# Notebook: a three-helix minibinder against a winged helix protein

The target is a winged helix DNA-binding protein from Bacilli, and the sequence below may be only one domain of it. Proteins of this fold commonly bind DNA.

Target sequence: MGVEDCITRWINLTQQISNTEDLLEKRLEEEKLTLKEFYVLYFLDKSENKRMRLQNLEQLVGLSQSAMSRMIVRMEQSSCCEYIKRTRCKKDGRGVCITLTEKGSVKLQQVLPKVYDLLQNTLY

The binder is a 68-residue minibinder.

Starting design: SRREVAQLIVRSLVRQLRRARRRGSDEAVAVLKDIGRDALEEHEEVAREQPGTVDGPTVEELRRLIRQ

Predicted complex (target, then binder):
Amino acid sequence: MGVEDCITRWINLTQQISNTEDLLEKRLEEEKLTLKEFYVLYFLDKSENKRMRLQNLEQLVGLSQSAMSRMIVRMEQSSCCEYIKRTRCKKDGRGVCITLTEKGSVKLQQVLPKVYDLLQNTLY
Amino acid sequence: SRREVAQLIVRSLVRQLRRARRRGSDEAVAVLKDIGRDALEEHEEVAREQPGTVDGPTVEELRRLIRQ
Repeated sequence: MGVEDCITRWINLTQQISNTEDLLEKRLEEEKLTLKEFYVLYFLDKSENKRMRLQNLEQLVGLSQSAMSRMIVRMEQSSCCEYIKRTRCKKDGRGVCITLTEKGSVKLQQVLPKVYDLLQNTLY
Repeated sequence: SRREVAQLIVRSLVRQLRRARRRGSDEAVAVLKDIGRDALEEHEEVAREQPGTVDGPTVEELRRLIRQ
């Protein structure tokens, strides 16, 4: 396999990923979620007690600290939804922890099958 | 292809786990380990269905990181 084949394969793979991401974003928009907001819900659901320190969550989501903080504020204050809330961390009491609410858990469970189906039909 | 996507995921998880450990992010490490186990299962399934070249060292590194 030549170097040119590897480059073409990379371009095609990244294009497939980009196209799938676009479709996923449109599907999530119907659910009133951005892609990164969906990631927040997903990672909180996987965490112990549905809770994680903000700094650790931002690492998983892949946003800057400032972008993450702004998104969390918007998600907590969303007029329709209240999928997450900020709480103090039990361990030190001074850190900010993000907790998945019951409404957030219910919403995630409604959305997850749609995301899995889309990914299976596009990337897999 | 499924094989290319599966391999990309494994490589990404190795980087993410290493980063989470360097930062002392125990919560992130725990989540990434769960995701990593699922990714290894998918990679193994794809490898059985589509025989071909796989990045064995990277797969073994992910297994090592999960066992820690």

The site combines several kinds of surface. Target helices supply R9, L13, F43, K46, N56, Q59 and L60, a strand supplies M52 and R53, and loops supply S47 and the near-terminal Y124. It is therefore part greasy, part polar, and positively charged in places.

In the starting model, binder helix 1 places R2 and V5 on the target's Y124, and E4 forms a salt bridge with the target's R9. Binder S25, in the loop before helix 2, hydrogen-bonds to N56 and Q59. On helix 2, E27 reaches M52, R53 and N56, while A28, V31, L32 and I35 cover L60, F43, K46 and S47.

All structures and binding effects described here are computed by a prediction model; none has been measured at the bench.

## 1. Q16I and V31Y

This design changes two binder residues, Q16 to isoleucine and V31 to tyrosine, and it is expected to hurt binding badly. The parent stays the starting design. Q16, on helix 1, has no lasting contact with the target. V31, on helix 2, sits against the target's F43, K46, S47 and L60. The model no longer places the complex with confidence, so any new contacts are unknown. Tyrosine is probably too bulky for the space valine fills, though the pair is not separated.

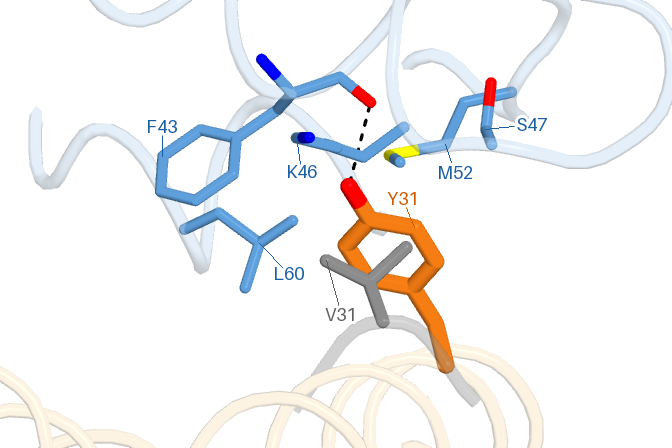
Close-up of V31Y near target F43, K46, S47, M52 and L60, with the old side chain gray, the new one orange and the target blue. In every panel, a dashed line is a polar contact in that particular model; the description keeps to bonds found in a majority of the models.

## 2. E4G and E27R

Here binder E4 becomes glycine and E27 becomes arginine, and the design is a far poorer predicted binder than the parent, which is kept. E4 pairs with the target's R9 and also touches L13; glycine has no side chain to do either. E27 contacts M52, R53 and N56, with side-chain hydrogen bonds to N56 and to the backbone of R53. Arginine reverses the charge beside the target's own R53, a likely source of repulsion. The model gives no trustworthy placement, and the two losses cannot be told apart.

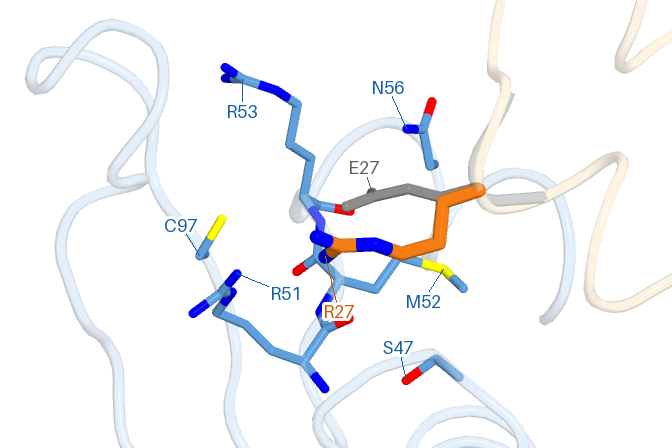
Close-up of E27R laid onto the earlier design's pose, with target S47, R51, M52, R53, N56 and C97.

## 3. V5I and V31A

With V5 changed to isoleucine and V31 to alanine, the design is computed to be strongly unfavorable, so neither substitution is carried forward. V5 rests on the target's Y124, and isoleucine keeps that greasy character with slightly more bulk. V31 covers F43, K46, S47 and L60, and alanine is smaller, so it probably fills that space less well. The interface is not confidently modelled, and this design alone cannot assign the blame.

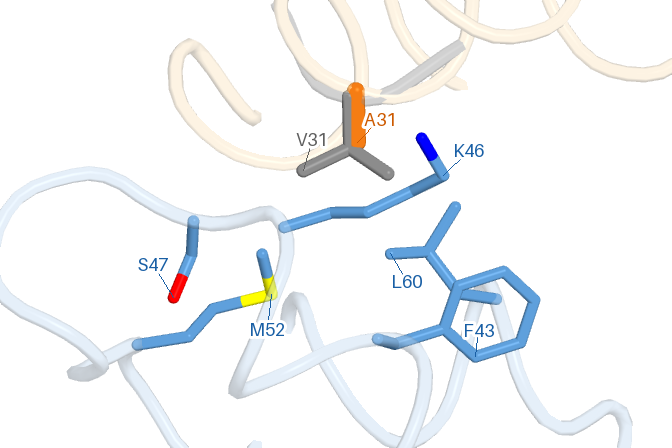
Close-up of V31A laid onto the earlier design's pose, with target F43, K46, S47, M52 and L60.

## 4. E4W and L32E

The substitutions are E4 to tryptophan and L32 to glutamate, and together they are expected to reduce affinity sharply. The parent is unchanged. Tryptophan gives up the negative charge that meets the target's R9. On helix 2, L32 lies against the target's L60, and glutamate would put a charge beside that greasy residue. Either change could plausibly do harm; with no reliable pose, their shares stay unknown.

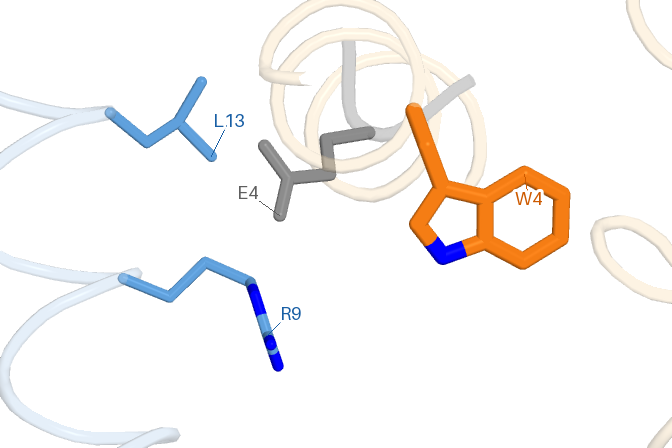
Close-up of E4W laid onto the earlier design's pose, with target R9 and L13.

## 5. V5I and D34I

Binder V5 becomes isoleucine and D34, on helix 2, also becomes isoleucine; this design is a better predicted binder and becomes the parent, carrying I5 and I34. V5 touches only Y124, whereas I5 reaches both L123 and Y124. D34 merely grazes the target's K46, while I34 lies firmly against it. The added greasy contact probably helps, but the gain belongs to the pair. V5I also appears in design 3, which makes V31A the likelier problem there.

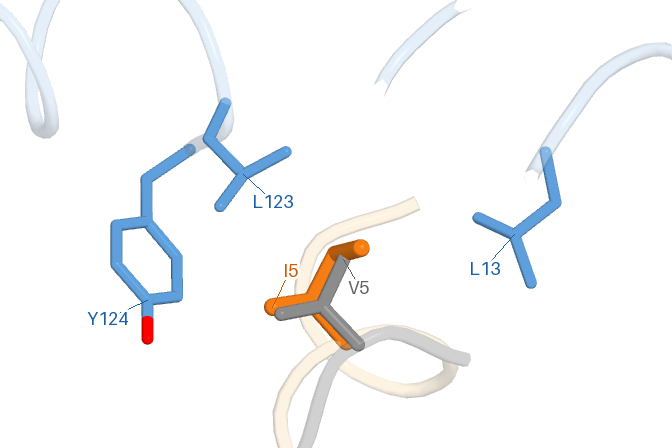
Close-up of V5I, with target L13, L123 and Y124.

## 6. E27I

This design makes a single substitution, E27 to isoleucine, and it is computed to be highly unfavorable. E27 stays in the parent. Its side chain hydrogen-bonds to N56 and to the backbone of R53, and it also lies against M52. Isoleucine can cover a greasy neighbor but cannot make those hydrogen bonds, which probably explains much of the loss. No confident pose remains to show what replaces them. Since nothing else changes, the effect belongs to position 27.

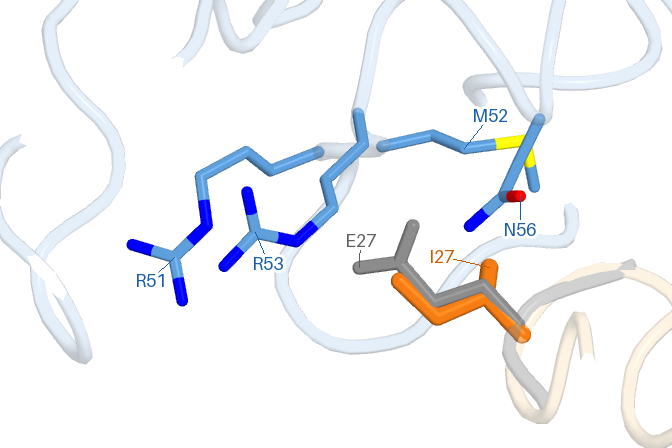
Close-up of E27I laid onto the earlier design's pose, with target R51, M52, R53 and N56.

## 7. R23M and L32F

R23, near the end of helix 1, becomes methionine and L32 becomes phenylalanine, and the design is expected to hurt affinity by a wide margin. The parent is retained. M23 sits more fully on the target's Q59 than R23 does, and F32 still covers L60. Nearby, V31 gains F43 but loses M52, and I35 loses K46. The larger ring at 32 may disturb these neighbors, yet such modest shifts do not clearly explain so large a drop.

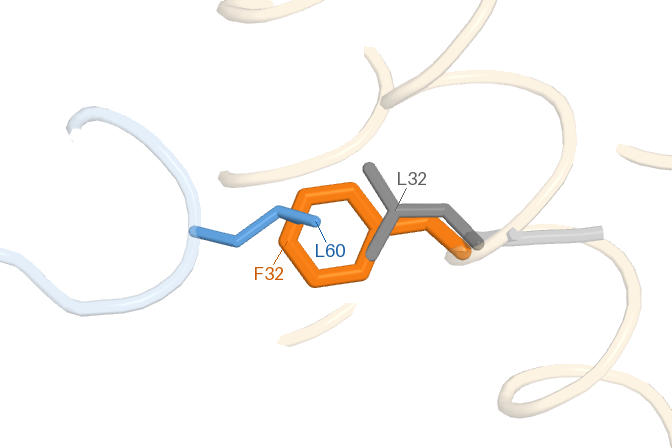
Close-up of L32F, with target L60.

## 8. R23A and E27G

Changing R23 to alanine and E27 to glycine gives a far poorer predicted binder, and both substitutions are dropped. Residue 23 only brushes the target's Q59 before and after. At 27 the change is larger: the contact with R53 and both side-chain hydrogen bonds disappear, leaving a light touch on M52 and N56. Glycine has no side chain to replace them. Given design 6, position 27 probably carries much of the loss, though R23A is not tested alone.

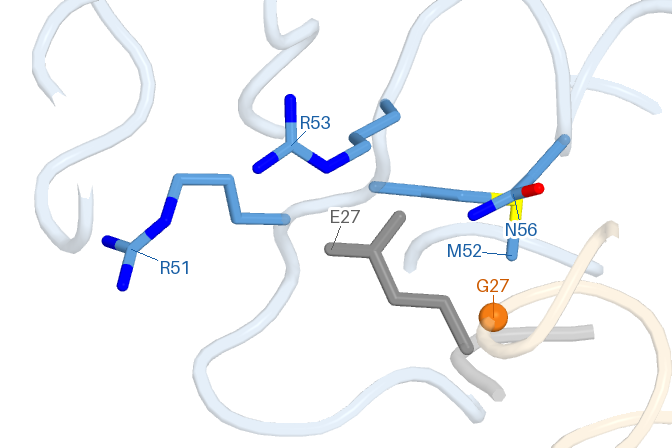
Close-up of E27G, with target R51, M52, R53 and N56.

## 9. E41R and T58A

E41, on helix 2, becomes arginine and T58, on helix 3, becomes alanine, and the pair is expected to enhance affinity. The new parent carries R41 and A58 along with I5 and I34. Neither position has a lasting contact with the target, before or after. The one recorded change at the interface is a loss, the salt bridge between binder D38 and the target's K46. The contacts therefore do not explain the gain.

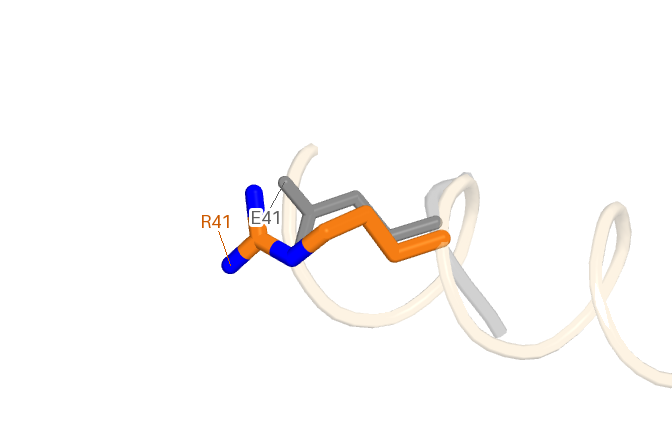
Close-up of E41R, with no target residue close enough to be drawn.

## 10. P57A

P57, at the helix 3 end of the binder, becomes alanine, and the computed effect is neutral, about level with the parent. The substitution is not carried forward, so P57 remains. Neither proline nor alanine meets the target here, which fits the absence of a clear change.

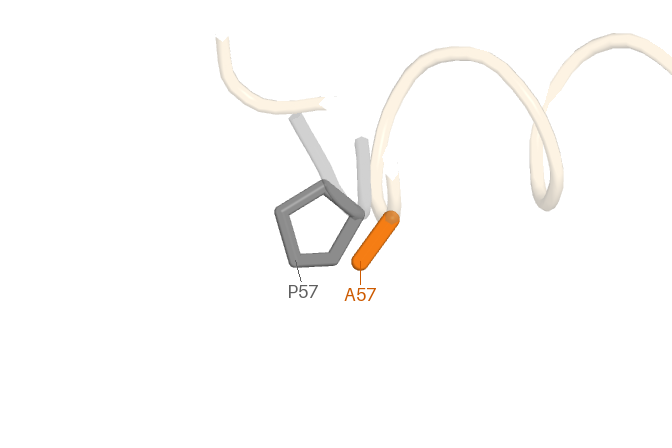
Close-up of P57A, with no target residue close enough to be drawn.

## 11. S25L

The loop residue S25 becomes leucine, alone, and the design is computed to be favorable. L25 joins the parent. S25 makes a hydrogen bond to the target's N56; L25 gives that up but spreads over Q55, N56 and Q59. Around it, R19 now rests on Q59, R23 hydrogen-bonds to Q59, and the backbone of E27 hydrogen-bonds to N56. The larger side chain probably gains more through contact than the lost hydrogen bond cost.

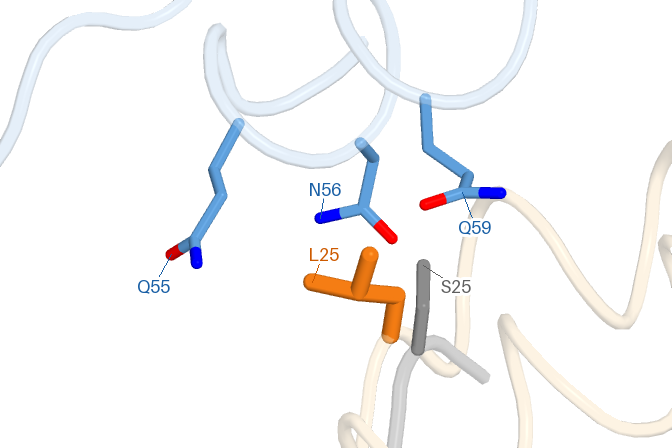
Close-up of S25L, with target Q55, N56 and Q59.

## 12. R23W and A28H

R23 becomes tryptophan and A28 becomes histidine, and affinity is expected to fall steeply. The parent is kept. R23 hydrogen-bonds to the target's Q59. A28 sits close against N56 and L60, and its backbone hydrogen-bonds to N56. Histidine is much larger than alanine and may not fit there. The model cannot settle on a pose, so the two effects stay mixed.

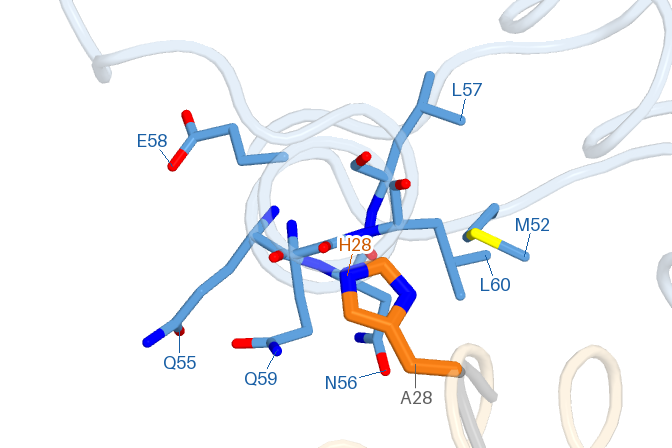
Close-up of A28H laid onto the earlier design's pose, with target M52, Q55, N56, L57, E58, Q59 and L60.

## 13. L25S and I34R

L25 returns to serine and I34 becomes arginine, and the design is a much poorer predicted binder. Both parent residues stay. S25 recovers its hydrogen bond to N56 but loses the wider contact with Q55 and Q59, and the accompanying contacts from R19, R23 and the E27 backbone go too. R34 does engage K46, including its backbone, and D38 regains its salt bridge with K46. These additions evidently do not compensate. Two positive charges near each other may be a further cost, but the pair does not isolate it.

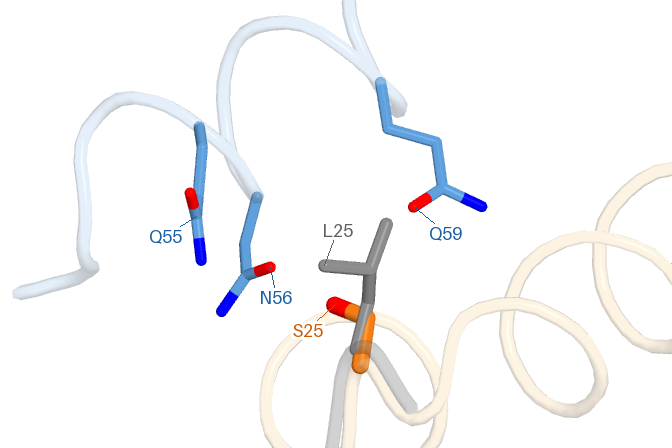
Close-up of L25S, with target Q55, N56 and Q59.

## 14. L25W and E27W

Both L25 and E27 become tryptophan, and the result is computed to be severely unfavorable. The parent is unchanged. L25 covers Q55, N56 and Q59, while E27 supplies hydrogen bonds to N56 and the R53 backbone. Tryptophan at 27 loses the negative charge and adds much bulk, a probable problem. With no dependable pose, the part played by W25 cannot be judged.

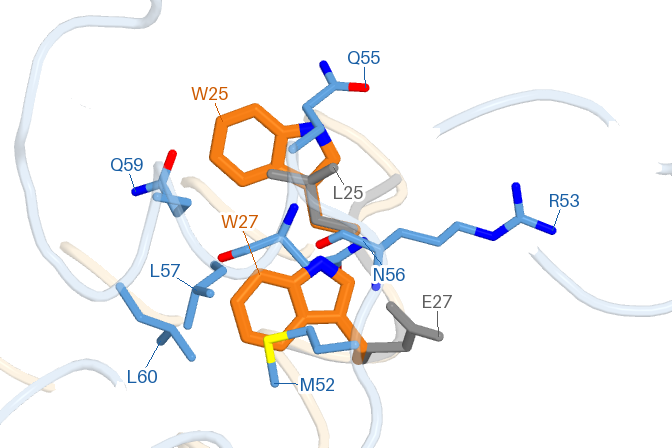
Close-up of E27W and L25W laid onto the earlier design's pose, with target M52, R53, Q55, N56, L57, Q59 and L60.

## 15. E27S and V31T

E27 becomes serine and V31 becomes threonine, and binding is expected to suffer greatly. Neither is kept. S27 holds on to N56, with its backbone hydrogen bond intact, but loses M52 and R53 and the side-chain hydrogen bonds. T31 keeps L60 but loses K46, S47 and M52, and neighboring I35 loses K46. Serine is probably too short to do glutamate's work, and threonine brings polarity where valine is greasy. The shares are not separated.

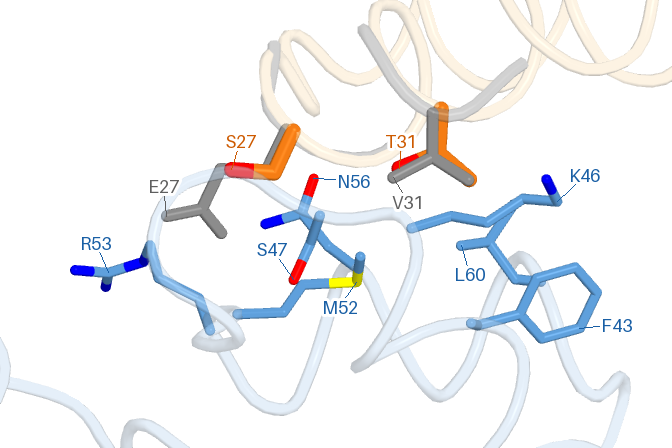
Close-up of V31T and E27S, with target F43, K46, S47, M52, R53, N56 and L60.

## 16. L25V and E27Y

L25 becomes valine and E27 becomes tyrosine, a design predicted to bind far less well than the parent, which stands. Valine remains greasy but is smaller than leucine, so it may cover less of Q55, N56 and Q59. Tyrosine is bulkier than glutamate and lacks its charge. The pose is too uncertain to show which change matters more.

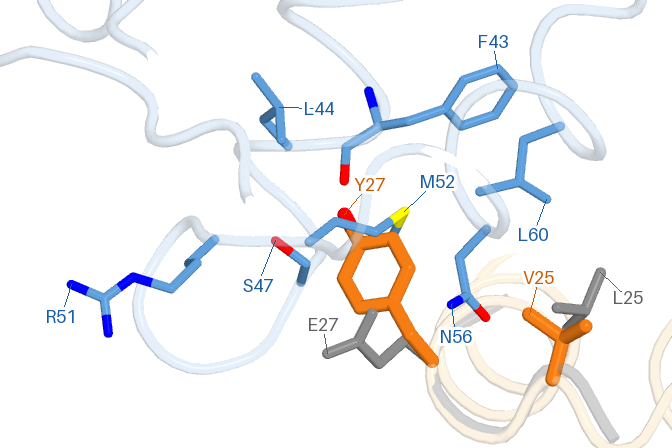
Close-up of E27Y and L25V laid onto the earlier design's pose, with target F43, L44, S47, R51, M52, N56 and L60.

## 17. D26T and E27Y

D26, at the start of helix 2, becomes threonine and E27 again becomes tyrosine, and the pair is expected to reduce affinity heavily. D26 and E27 both stay. D26 only skims the target's N56, whereas E27 is deeply involved with M52, R53 and N56. Tyrosine's loss of charge and added bulk are again the likelier trouble, but D26T is never seen alone.

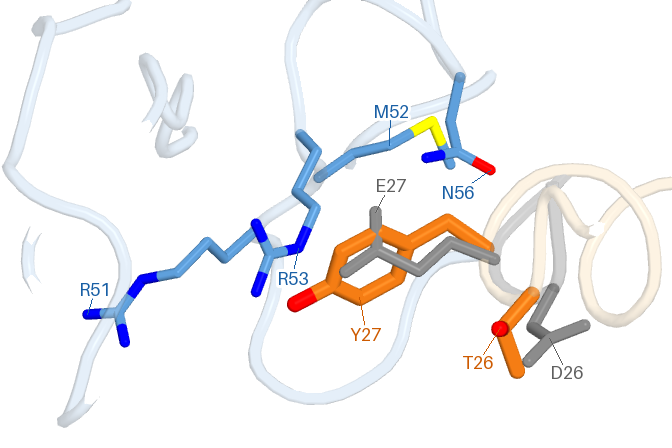
Close-up of E27Y and D26T laid onto the earlier design's pose, with target R51, M52, R53 and N56.

## The best design

The best predicted binder is the design from entry 11. It carries V5I, D34I, E41R, T58A and S25L, and is computed to be far better than the starting design, with a confidently modelled interface.

Final design: SRREIAQLIVRSLVRQLRRARRRGLDEAVAVLKIIGRDALREHEEVAREQPGTVDGPAVEELRRLIRQ

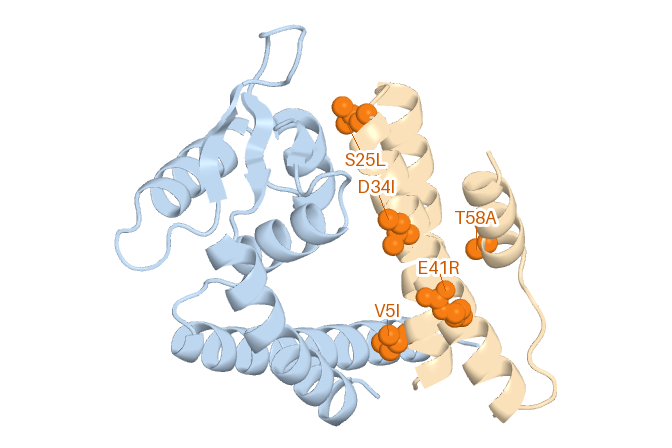
The whole final complex, target pale blue and binder pale orange, with the side chains that differ from the start as orange spheres.

## What this target wants from a binder

The predictions most clearly favor glutamate at binder position 27, facing the target's M52, R53 and N56. Isoleucine alone is strongly unfavorable there, and arginine, glycine, tryptophan, serine and tyrosine all appear only in failing pairs. A side chain that is negative and can hydrogen-bond seems to be needed.

At position 25, leucine over Q55, N56 and Q59 is favored over serine, as a single substitution shows. Valine and tryptophan fail there only alongside changes at 27, so they remain open questions.

Position 31 appears to want valine, medium-sized and greasy. Alanine, threonine and tyrosine all sit in failing pairs. Leucine at 32, against L60, and small alanine at 28, beside N56 and L60, are likewise best left alone, on paired evidence.

At the other end of the site, E4 suits the positive R9, and isoleucine at 5 suits L123 and Y124. Isoleucine at 34 comes with that same gain, so its own value is unproven. R23 is worth keeping for Q59, although its replacements were never tested alone.

Avoid losing the negative charge at 27, and be wary of charge against L60 or extra bulk at 28 and 31. Finally, E41R and T58A show that positions away from the target can matter in the predictions for reasons the contacts do not reveal.